Interviewer: We start with an antibody Fv and its target, a ferredoxin from Thermoanaerobacteraceae.

The target is: MHIKVDISLCSNCRACLLACSMKNFETYNPKLSLMDIRETDSIYTDVVTCIQCKNAACIRVCPSNAIKRNNGVVKIDKEKCIGCGICTEYCPQGVVRLISKKAFKCELCEGNPACVQVCSTGAISYQP

The starting Fv is: VH: EVQLQQSGAELVRPGASVKLSCTTSGFTFTRVIMHWVKQRPEQGLEWIGRLQVWNGDTKYDPKFQGKATITVDTSSNTAYLHLSSLTSEDTAVYYCDGRYLDSFERYWGPGTSVTVSS VL: DIVMTQSPSSLTVTTGEKVTMTCKSSQSFLDSSDYRVLVTWYQQKPGQSPKLLIYWGSDRASGVPDRFTGSGSGTDFTLSISGVQAEDLAVYYCQNEMAYQYTFGAGTKLELK

In silico complex, binder last:
């Protein structure tokens, strides 16, 4: 299970960032999005989020065992997370964030991704 | 092939500032974490700080707060270390050390010698 | 703050001997022995930049001979060299990677008789 992005279909509207931040943090702030836009000279080259890696480095490096795979989704237990930030340094997509001393990443919105729902072009899709 | 090239030796006077550069090739630079490390003559390694290129986030050792500033220029694949208010204690070799996000390998530059002399 | 204490400060050995050096951290975040320990070991030969030897406490970097072995748990970590060779003349540093405190130990200098 993961989010797939076809950048060739992207209209550059940034609605996915707003939807992600609203779903996960109850605010419309693209800087809090668990998706990241990659740009060169103000032109998008990709939109990335967690791909639910098979050999997830974030699980391997977590010293408090807070990061585990549940039903194919890599999830972070905020009660076990000690805020050390190591996982942010080893994510191959660079999409794990430390916010208020806790780690956050895309966890597929409980199987109902907000970013997919708002993408009018179909550039962002959910692969079960 | 990954390469890190560092700027040439600096001879500077006390109280001055210096800006050291570290130019990378063979990386996708926006996926790099760039560290800077100080080594005084015949002494050990001291971590200065690091910058995550993709988001600009920095962390510094408290000893270098106000002394060191790390910046990047993504158009030239170059990281910089700015050192201010130089004293004789700043005489050292300064290394850049790059790590690619999904790699556990670290790639070190050859070091830049800075000599602070009155 | 995390302090990394290395011992001994220097070693003098003959080729073929086994060498062990230690690194002790001032803190541990680990409650279980099955967690990965994020201690990194470097080799610095005279006049050269540091070279990565061991990451995650025990994993050898690419091209590192299998005579180099990292181990440890909790706050205590070791680097061992089985059958020391002439090219192993260097200073060895450990480094912490926890909590954005990338602190180095003071180093262990390896000399050959």
């Amino acid at each position: 299970m993961h989010i797939k992005v076809d950048i060739s279909l992207c209209s550059n509207c940034r609605a996915c960032l707003l939807a992600c931040s609203m779903k996960n943090f109850e605010t419309y702030n693209p800087k809090l999005s668990l998706m990241d836009i990659r740009e060169t000279d103000s032109i998008y080259t990709d939109v990335v989020t967690c791909i639910q890696c098979k050999n997830a480095a974030c699980i391997r490096v977590c010293p408090s065992n807070a990061i585990k795979r549940n039903n194919g989704v890599v999830k972070i237990d905020k009660e076990k997370c000690i805020g050390c930030g190591i996982c942010t340094e080893y994510c191959p997509q660079g999409v794990v964030r430390l916010i208020s001393k806790k780690a956050f990443k895309c966890e597929l919105c409980e199987g109902n991704p907000a970013c997919v729902q708002v993408c009018s072009t179909g550039a962002i899709s959910y692969q079960p | 092939e990954v390469q890190l090239q560092q700027s040439g030796a600096e001879l500077v006077r006390p109280g001055a500032s210096v800006k050291l550069s570290c130019t990378t090739s063979g990386f996708t630079f926006t996926r790099v974490i760039m560290h800077w490390v100080k080594q005084r003559p015949e002494q050990g390694l001291e971590w200065i700080g690091r910058l995550q290129v993709w988001n600009g986030d920095t962390k510094y050792d408290p000893k270098f707060q106000g002394k060191a500033t790390i910046t990047v220029d993504t158009s030239s694949n170059t990281a910089y270390l700015h050192l201010s208010s130089l004293t004789s204690e700043d005489t050292a070799v300064y290394y850049c050390d790059g790590r690619y996000l999904d790699s556990f390998e670290r790639y070190w530059g050859p070091g830049t010698s800075v000599t602070v002399s009155s | 703050d995390i302090v990394m204490t290395q011992s001994p400060s220097s070693l003098t050995v003959t080729t073929g001997e086994k060498v062990t050096m230690t690194c002790k951290s001032s803190q541990s975040f680990l409650d279980s022995s099955d967690y990965r320990v994020l201690v990194t070991w470097y080799q610095q030969k005279p006049g050269q930049s540091p070279k990565l030897l061991i990451y995650w406490g025990s994993d050898r970097a690419s091209g590192v001979p299998d005579r180099f072995t990292g181990s440890g748990s909790g706050t205590d970590f070791t680097l061992s060299i089985s059958g020391v060779q002439a090219e192993d003349l260097a200073v060895y540093y450990c480094q912490n990677e926890m909590a954005y405190q990338y602190t180095f130990g003071a180093g262990t200098k390896l000399e050959l008789k």

How does it sit?

Designer: Every structure and outcome here is computed from predicted complexes, not measured. Numbering runs sequentially along each chain, and residues not marked heavy or light are the target's. Heavy Arg50, Gln52 and Arg99 and light Tyr102 converge on Glu89, in a target helix, while light Glu97 hydrogen-bonds to neighboring Tyr90. The light loops also cover a largely nonpolar patch including Val61, Pro63, Ile82 and Ile86.

Interviewer: What happens with heavy arginine 31 to phenylalanine and heavy tryptophan 54 to leucine?

Designer: The mutant ranks far lower, so the start remains the parent. Heavy Arg31 in CDR-H1 hydrogen-bonds to the Pro92 backbone, which phenylalanine's side chain cannot do, and heavy Trp54 in CDR-H2 rests against Gly94. The mutant has no reliable predicted placement, and neither mutation can be singled out.

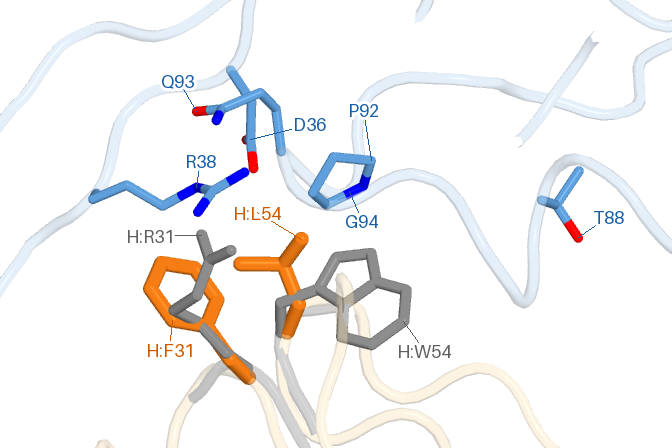
Heavy arginine 31 to phenylalanine and tryptophan 54 to leucine, overlaid on the parent's pose near Arg38, Pro92 and Gly94, with old side chains gray, new ones orange and target residues blue. The close-ups each come from a single predicted structure, whose polar contacts are dashed; the text counts only contacts that most of the models share.

Interviewer: And heavy tryptophan 54 to tyrosine with heavy aspartate 102 to glycine?

Designer: The predicted effect is positive, and this becomes the parent. Heavy Tyr54 lies against Arg38 instead of Gly94. In CDR-H3, heavy Asp102 only grazes Pro92, whereas glycine makes a backbone-to-backbone hydrogen bond with Glu89. Removing a negative charge near that glutamate may help, though the mutations share the credit.

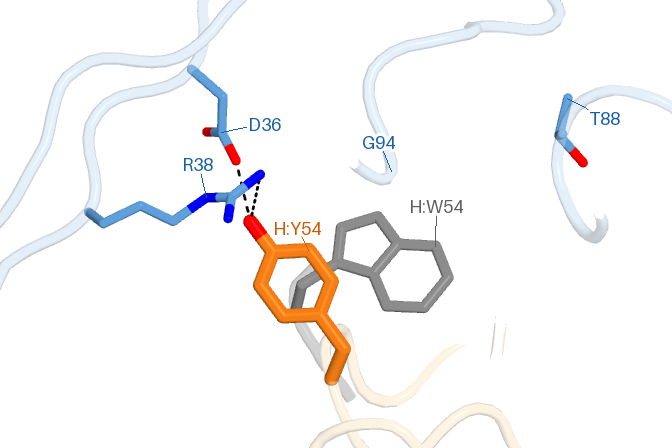
Heavy tryptophan 54 to tyrosine, beside target Asp36, Arg38 and Gly94.

Interviewer: Light leucine 38 to isoleucine, with light tryptophan 56 to arginine?

Designer: The ranking is essentially unchanged, and the parent stays. Light 38 in CDR-L1 trades Val61 for Ile86. Light Trp56 in CDR-L2 covers Arg60, Val61 and Tyr90; arginine instead bonds to the Arg60 backbone, bringing like charges together. Heavy Phe104 picks up Arg60 and Val61, perhaps compensating.

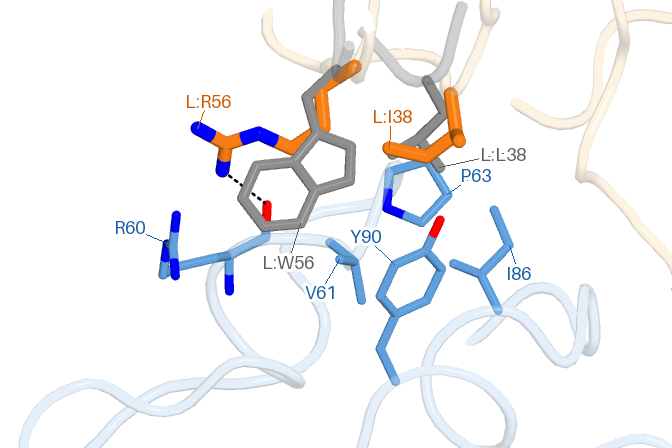
Light leucine 38 to isoleucine and tryptophan 56 to arginine, near target Arg60, Val61, Ile86 and Tyr90.

Interviewer: What about heavy glutamine 52 to lysine?

Designer: It is predicted to boost binding and is carried forward. In the parent, this CDR-H2 glutamine hardly reaches Glu89. Lysine forms a salt bridge with it and hydrogen-bonds to the Thr88 backbone. A longer, positive side chain seems to suit this acidic spot, even though heavy Arg99 gives up its own salt bridge to Glu89.

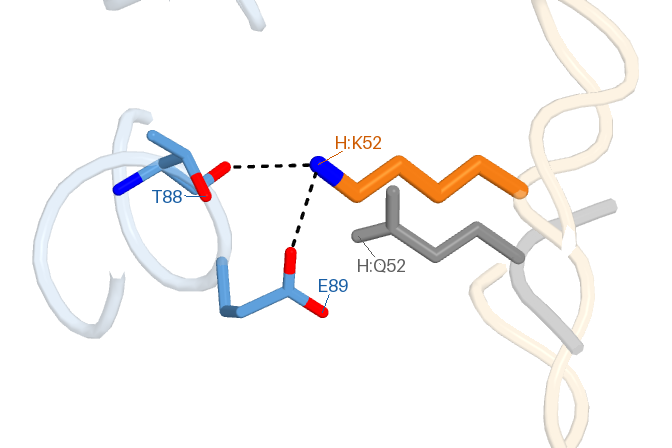
Heavy glutamine 52 to lysine, beside target Thr88 and Glu89.

Interviewer: Light tyrosine 100 to aspartate?

Designer: That ranks much lower and is dropped. The CDR-L3 tyrosine lies across Gly85, Glu89 and Leu98 and hydrogen-bonds to Thr88. Aspartate makes only a backbone bond with Cys84, and heavy Tyr54 loses its contacts too. A short, negative side chain is probably a poor neighbor for Glu89.

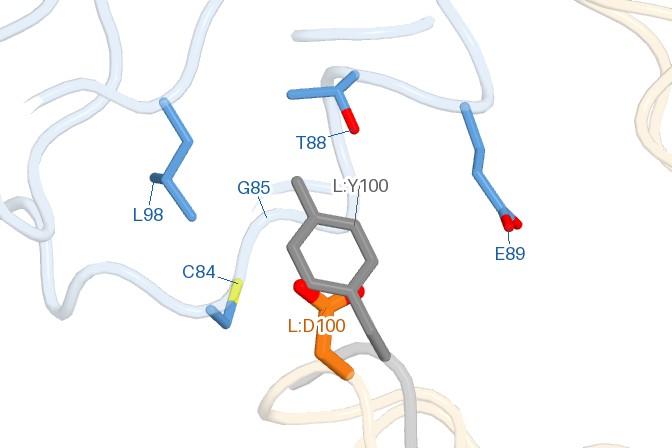
Light tyrosine 100 to aspartate, among target Cys84, Gly85, Thr88, Glu89 and Leu98.

Interviewer: How about heavy phenylalanine 104 to proline and light aspartate 34 to leucine?

Designer: The pair ranks higher, giving a new parent. Heavy 104 in CDR-H3 only brushes Tyr90, before and after. Light Asp34 in CDR-L1 has no consistent partner, and leucine just grazes Pro63. These contacts don't explain the gain; proline might stiffen its loop, but that is conjecture.

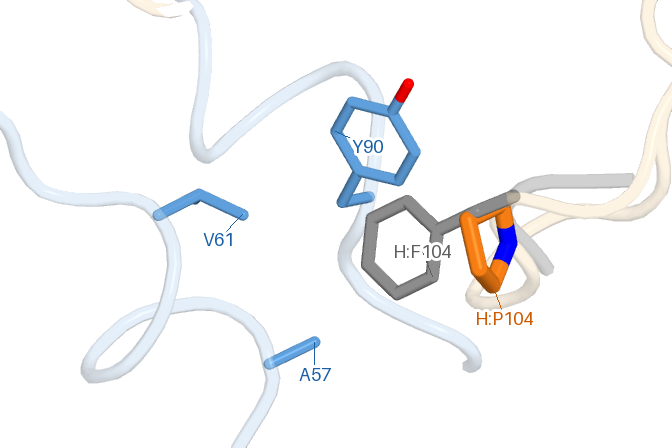
Heavy phenylalanine 104 to proline, near target Ala57, Val61 and Tyr90.

Interviewer: Suppose we take heavy tyrosine 54 to tryptophan and light phenylalanine 29 to tyrosine?

Designer: The predicted effect is negative, so neither is kept. In the parent, heavy Tyr54 leans on Arg38 and hydrogen-bonds to the Gly94 backbone, while light Phe29 in CDR-L1 sits against Ile82 and Cys84. Neither replacement holds a lasting contact. The larger ring may fit poorly, or the added hydroxyl may be unwelcome on a nonpolar patch.

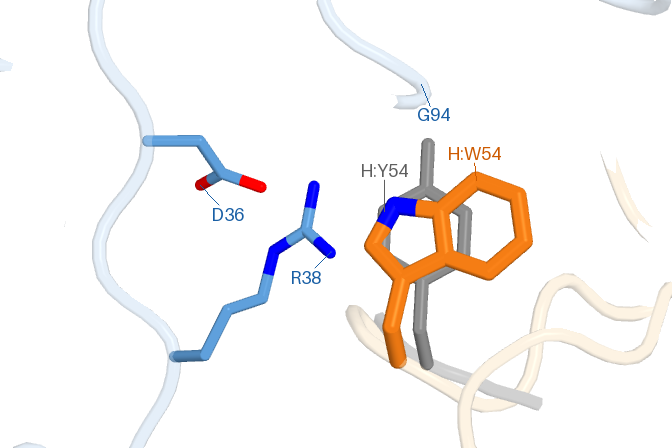
Heavy tyrosine 54 to tryptophan, near target Asp36, Arg38 and Gly94.

Interviewer: Heavy tyrosine 54 to isoleucine, with light arginine 36 to glutamine?

Designer: This mutant ranks about level, leaving the parent in place. Isoleucine loses the Gly94 bond but nestles against Arg38 and Gln93. Light Arg36 in CDR-L1 bonds to the backbone of Arg60, Cys62 and Pro63, while glutamine disengages. Losing those bonds may be offset by relieving repulsion from Arg60.

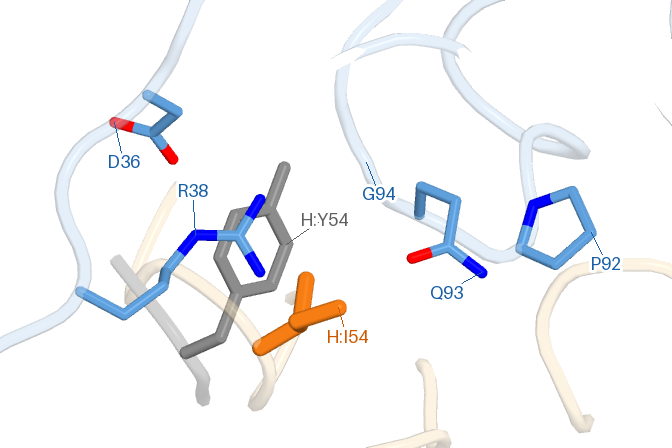
Heavy tyrosine 54 to isoleucine, near target Arg38, Gln93 and Gly94.

Interviewer: And heavy tyrosine 54 to glutamate alone?

Designer: It is predicted to diminish binding sharply and is discarded. Glutamate scarcely meets Arg38 or Gly94, replacing both the ring's packing and its hydrogen bond with very little. No salt bridge to Arg38 appears, and nearby Asp36 may repel it. This site seems to favor well-fitted packing over negative charge.

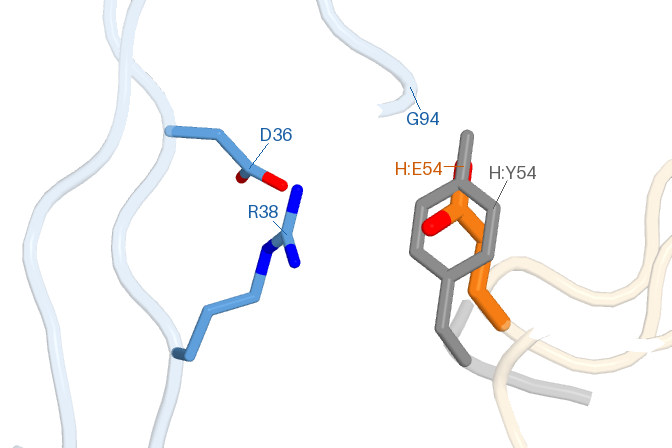
Heavy tyrosine 54 to glutamate, near target Asp36, Arg38 and Gly94.

Interviewer: What of heavy leucine 101 to phenylalanine and light tyrosine 35 to valine?

Designer: Together they rank lower, and the parent stands. Heavy 101 in CDR-H3 meets Pro92 either way. Light Tyr35 in CDR-L1 spans Ser64 and Ile82, whereas the shorter valine touches Pro63 and Ser64. Losing the reach to Ile82 could be the cost, but the phenylalanine may also contribute.

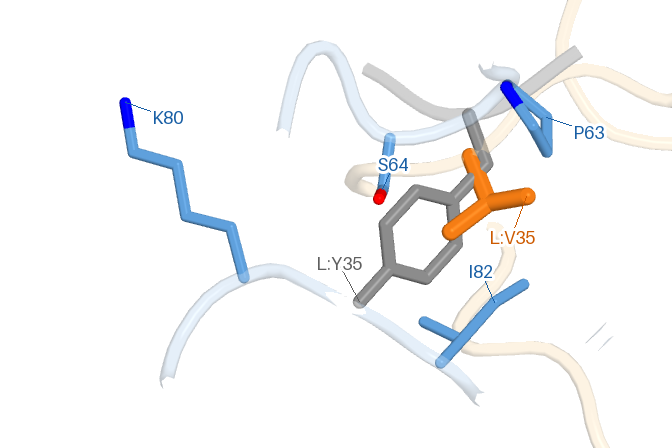
Light tyrosine 35 to valine, near target Pro63, Ser64 and Ile82.

Interviewer: Heavy leucine 101 to methionine, with light tyrosine 100 to lysine?

Designer: The predicted effect is neutral, and neither is adopted. Methionine maintains the contact with Pro92. Lysine stays against Glu89 but lacks tyrosine's contacts with Gly85, Thr88 and Leu98. Unlike aspartate, it is long and positive, which may make it tolerable beside Glu89, although methionine could be masking a loss.

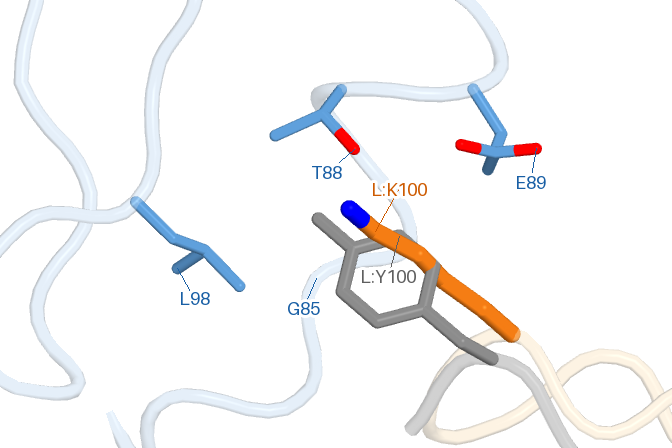
Light tyrosine 100 to lysine, among target Gly85, Thr88, Glu89 and Leu98.

Interviewer: Heavy serine 103 to asparagine, plus light alanine 99 to glycine?

Designer: The mutant ranks lower and is set aside. Heavy 103 in CDR-H3 remains at the fringe of Tyr90, and light 99 in CDR-L3 keeps its backbone bond with Cys84. The contacts offer no explanation, though glycine might loosen the loop.

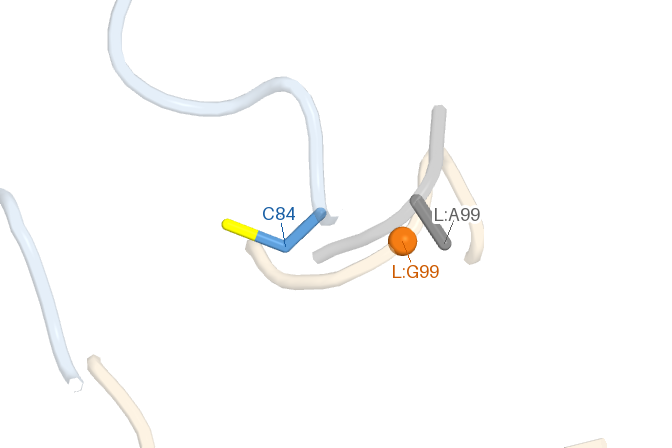
Light alanine 99 to glycine, beside target Cys84.

Interviewer: Does light aspartate 31 to glutamate matter?

Designer: The ranking holds steady, and so does the parent. Neither side chain at this CDR-L1 position engages the target consistently, so extra length with the same charge presumably changes little.

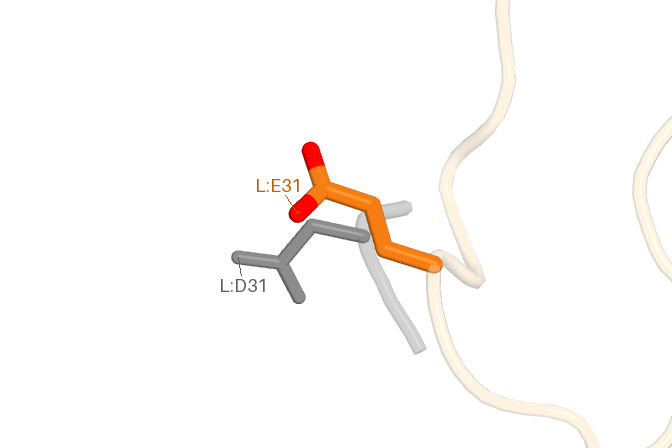
Light aspartate 31 to glutamate, with no target residue close enough to draw.

Interviewer: Light leucine 38 to proline and light methionine 98 to leucine?

Designer: The predicted effect is strongly negative, so both are left behind. Light Leu38 bridges Val61 and Ile86, while proline retains only Ile86. Light 98 in CDR-L3 still meets Pro63 and Cys84, but heavy Lys52 loses its Thr88 bond. Since the earlier isoleucine mutant tolerated losing Val61, backbone distortion by proline is a plausible cause, though the leucine may share the blame.

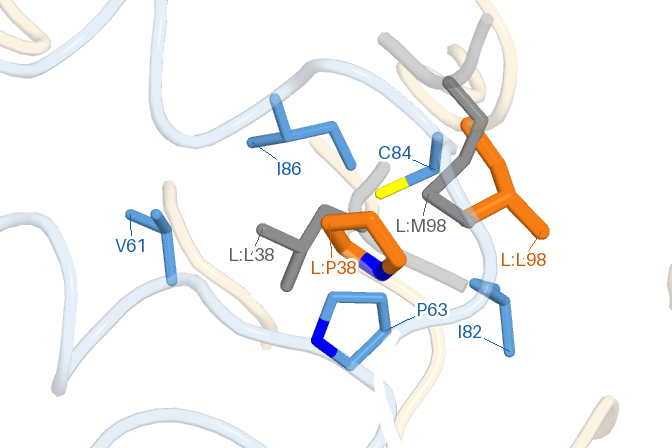
Light leucine 38 to proline and methionine 98 to leucine, near target Val61, Pro63, Cys84 and Ile86.

Interviewer: And light glutamate 97 to aspartate?

Designer: It ranks far lower and is not kept. The CDR-L3 glutamate both hydrogen-bonds to Tyr90 and presses against it; aspartate keeps only the bond. Light Ala99 also loses its Cys84 bond, and light Tyr100 lets go of Thr88 and Glu89. The shorter side chain may pull the loop out of position to reach Tyr90.

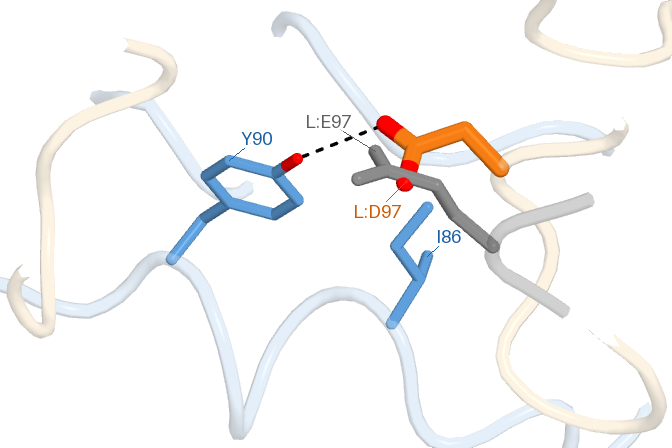
Light glutamate 97 to aspartate, near target Ile86 and Tyr90.

Interviewer: Which design comes out best?

Designer: The one combining heavy glutamine 52 to lysine, tryptophan 54 to tyrosine, aspartate 102 to glycine and phenylalanine 104 to proline with light aspartate 34 to leucine. It ranks far higher than the start, with a confidently predicted interface.

Its sequence is: VH: EVQLQQSGAELVRPGASVKLSCTTSGFTFTRVIMHWVKQRPEQGLEWIGRLKVYNGDTKYDPKFQGKATITVDTSSNTAYLHLSSLTSEDTAVYYCDGRYLGSPERYWGPGTSVTVSS VL: DIVMTQSPSSLTVTTGEKVTMTCKSSQSFLDSSLYRVLVTWYQQKPGQSPKLLIYWGSDRASGVPDRFTGSGSGTDFTLSISGVQAEDLAVYYCQNEMAYQYTFGAGTKLELK

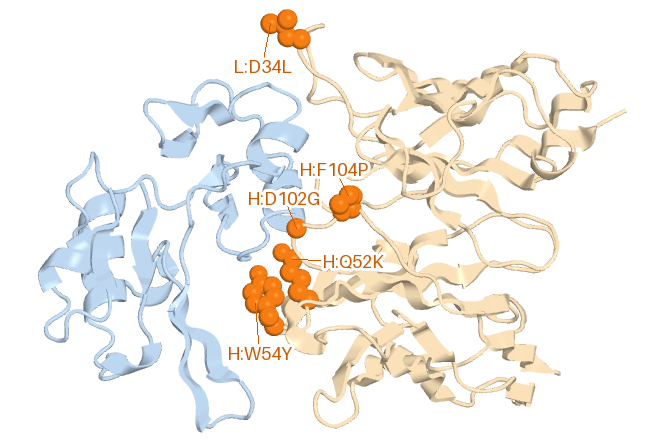
The final complex, with the target pale blue, the binder pale orange and side chains differing from the start as orange spheres.

Interviewer: So what does this target want from a binder?

Designer: The predictions favor positive charges and hydrogen-bond donors around Glu89, from heavy Arg50, Lys52 and Arg99 and light Tyr102. Tyr90 suits full-length glutamate at light 97 and, in the best design, a backbone bond from heavy Gly102. They favor tyrosine at heavy 54 and light 100, where it both packs and hydrogen-bonds, although isoleucine and lysine, respectively, are tolerated in paired mutants. Nonpolar or aromatic side chains at light 29, 35, 38 and 98 cover the patch around Val61, Pro63, Ile82 and Ile86.

They most clearly disfavor glutamate at heavy 54, aspartate at light 100 and shortening light 97. On the less certain evidence of paired mutations, they also argue against proline at light 38, glycine at light 99 and changes that surrender contact with Ile82.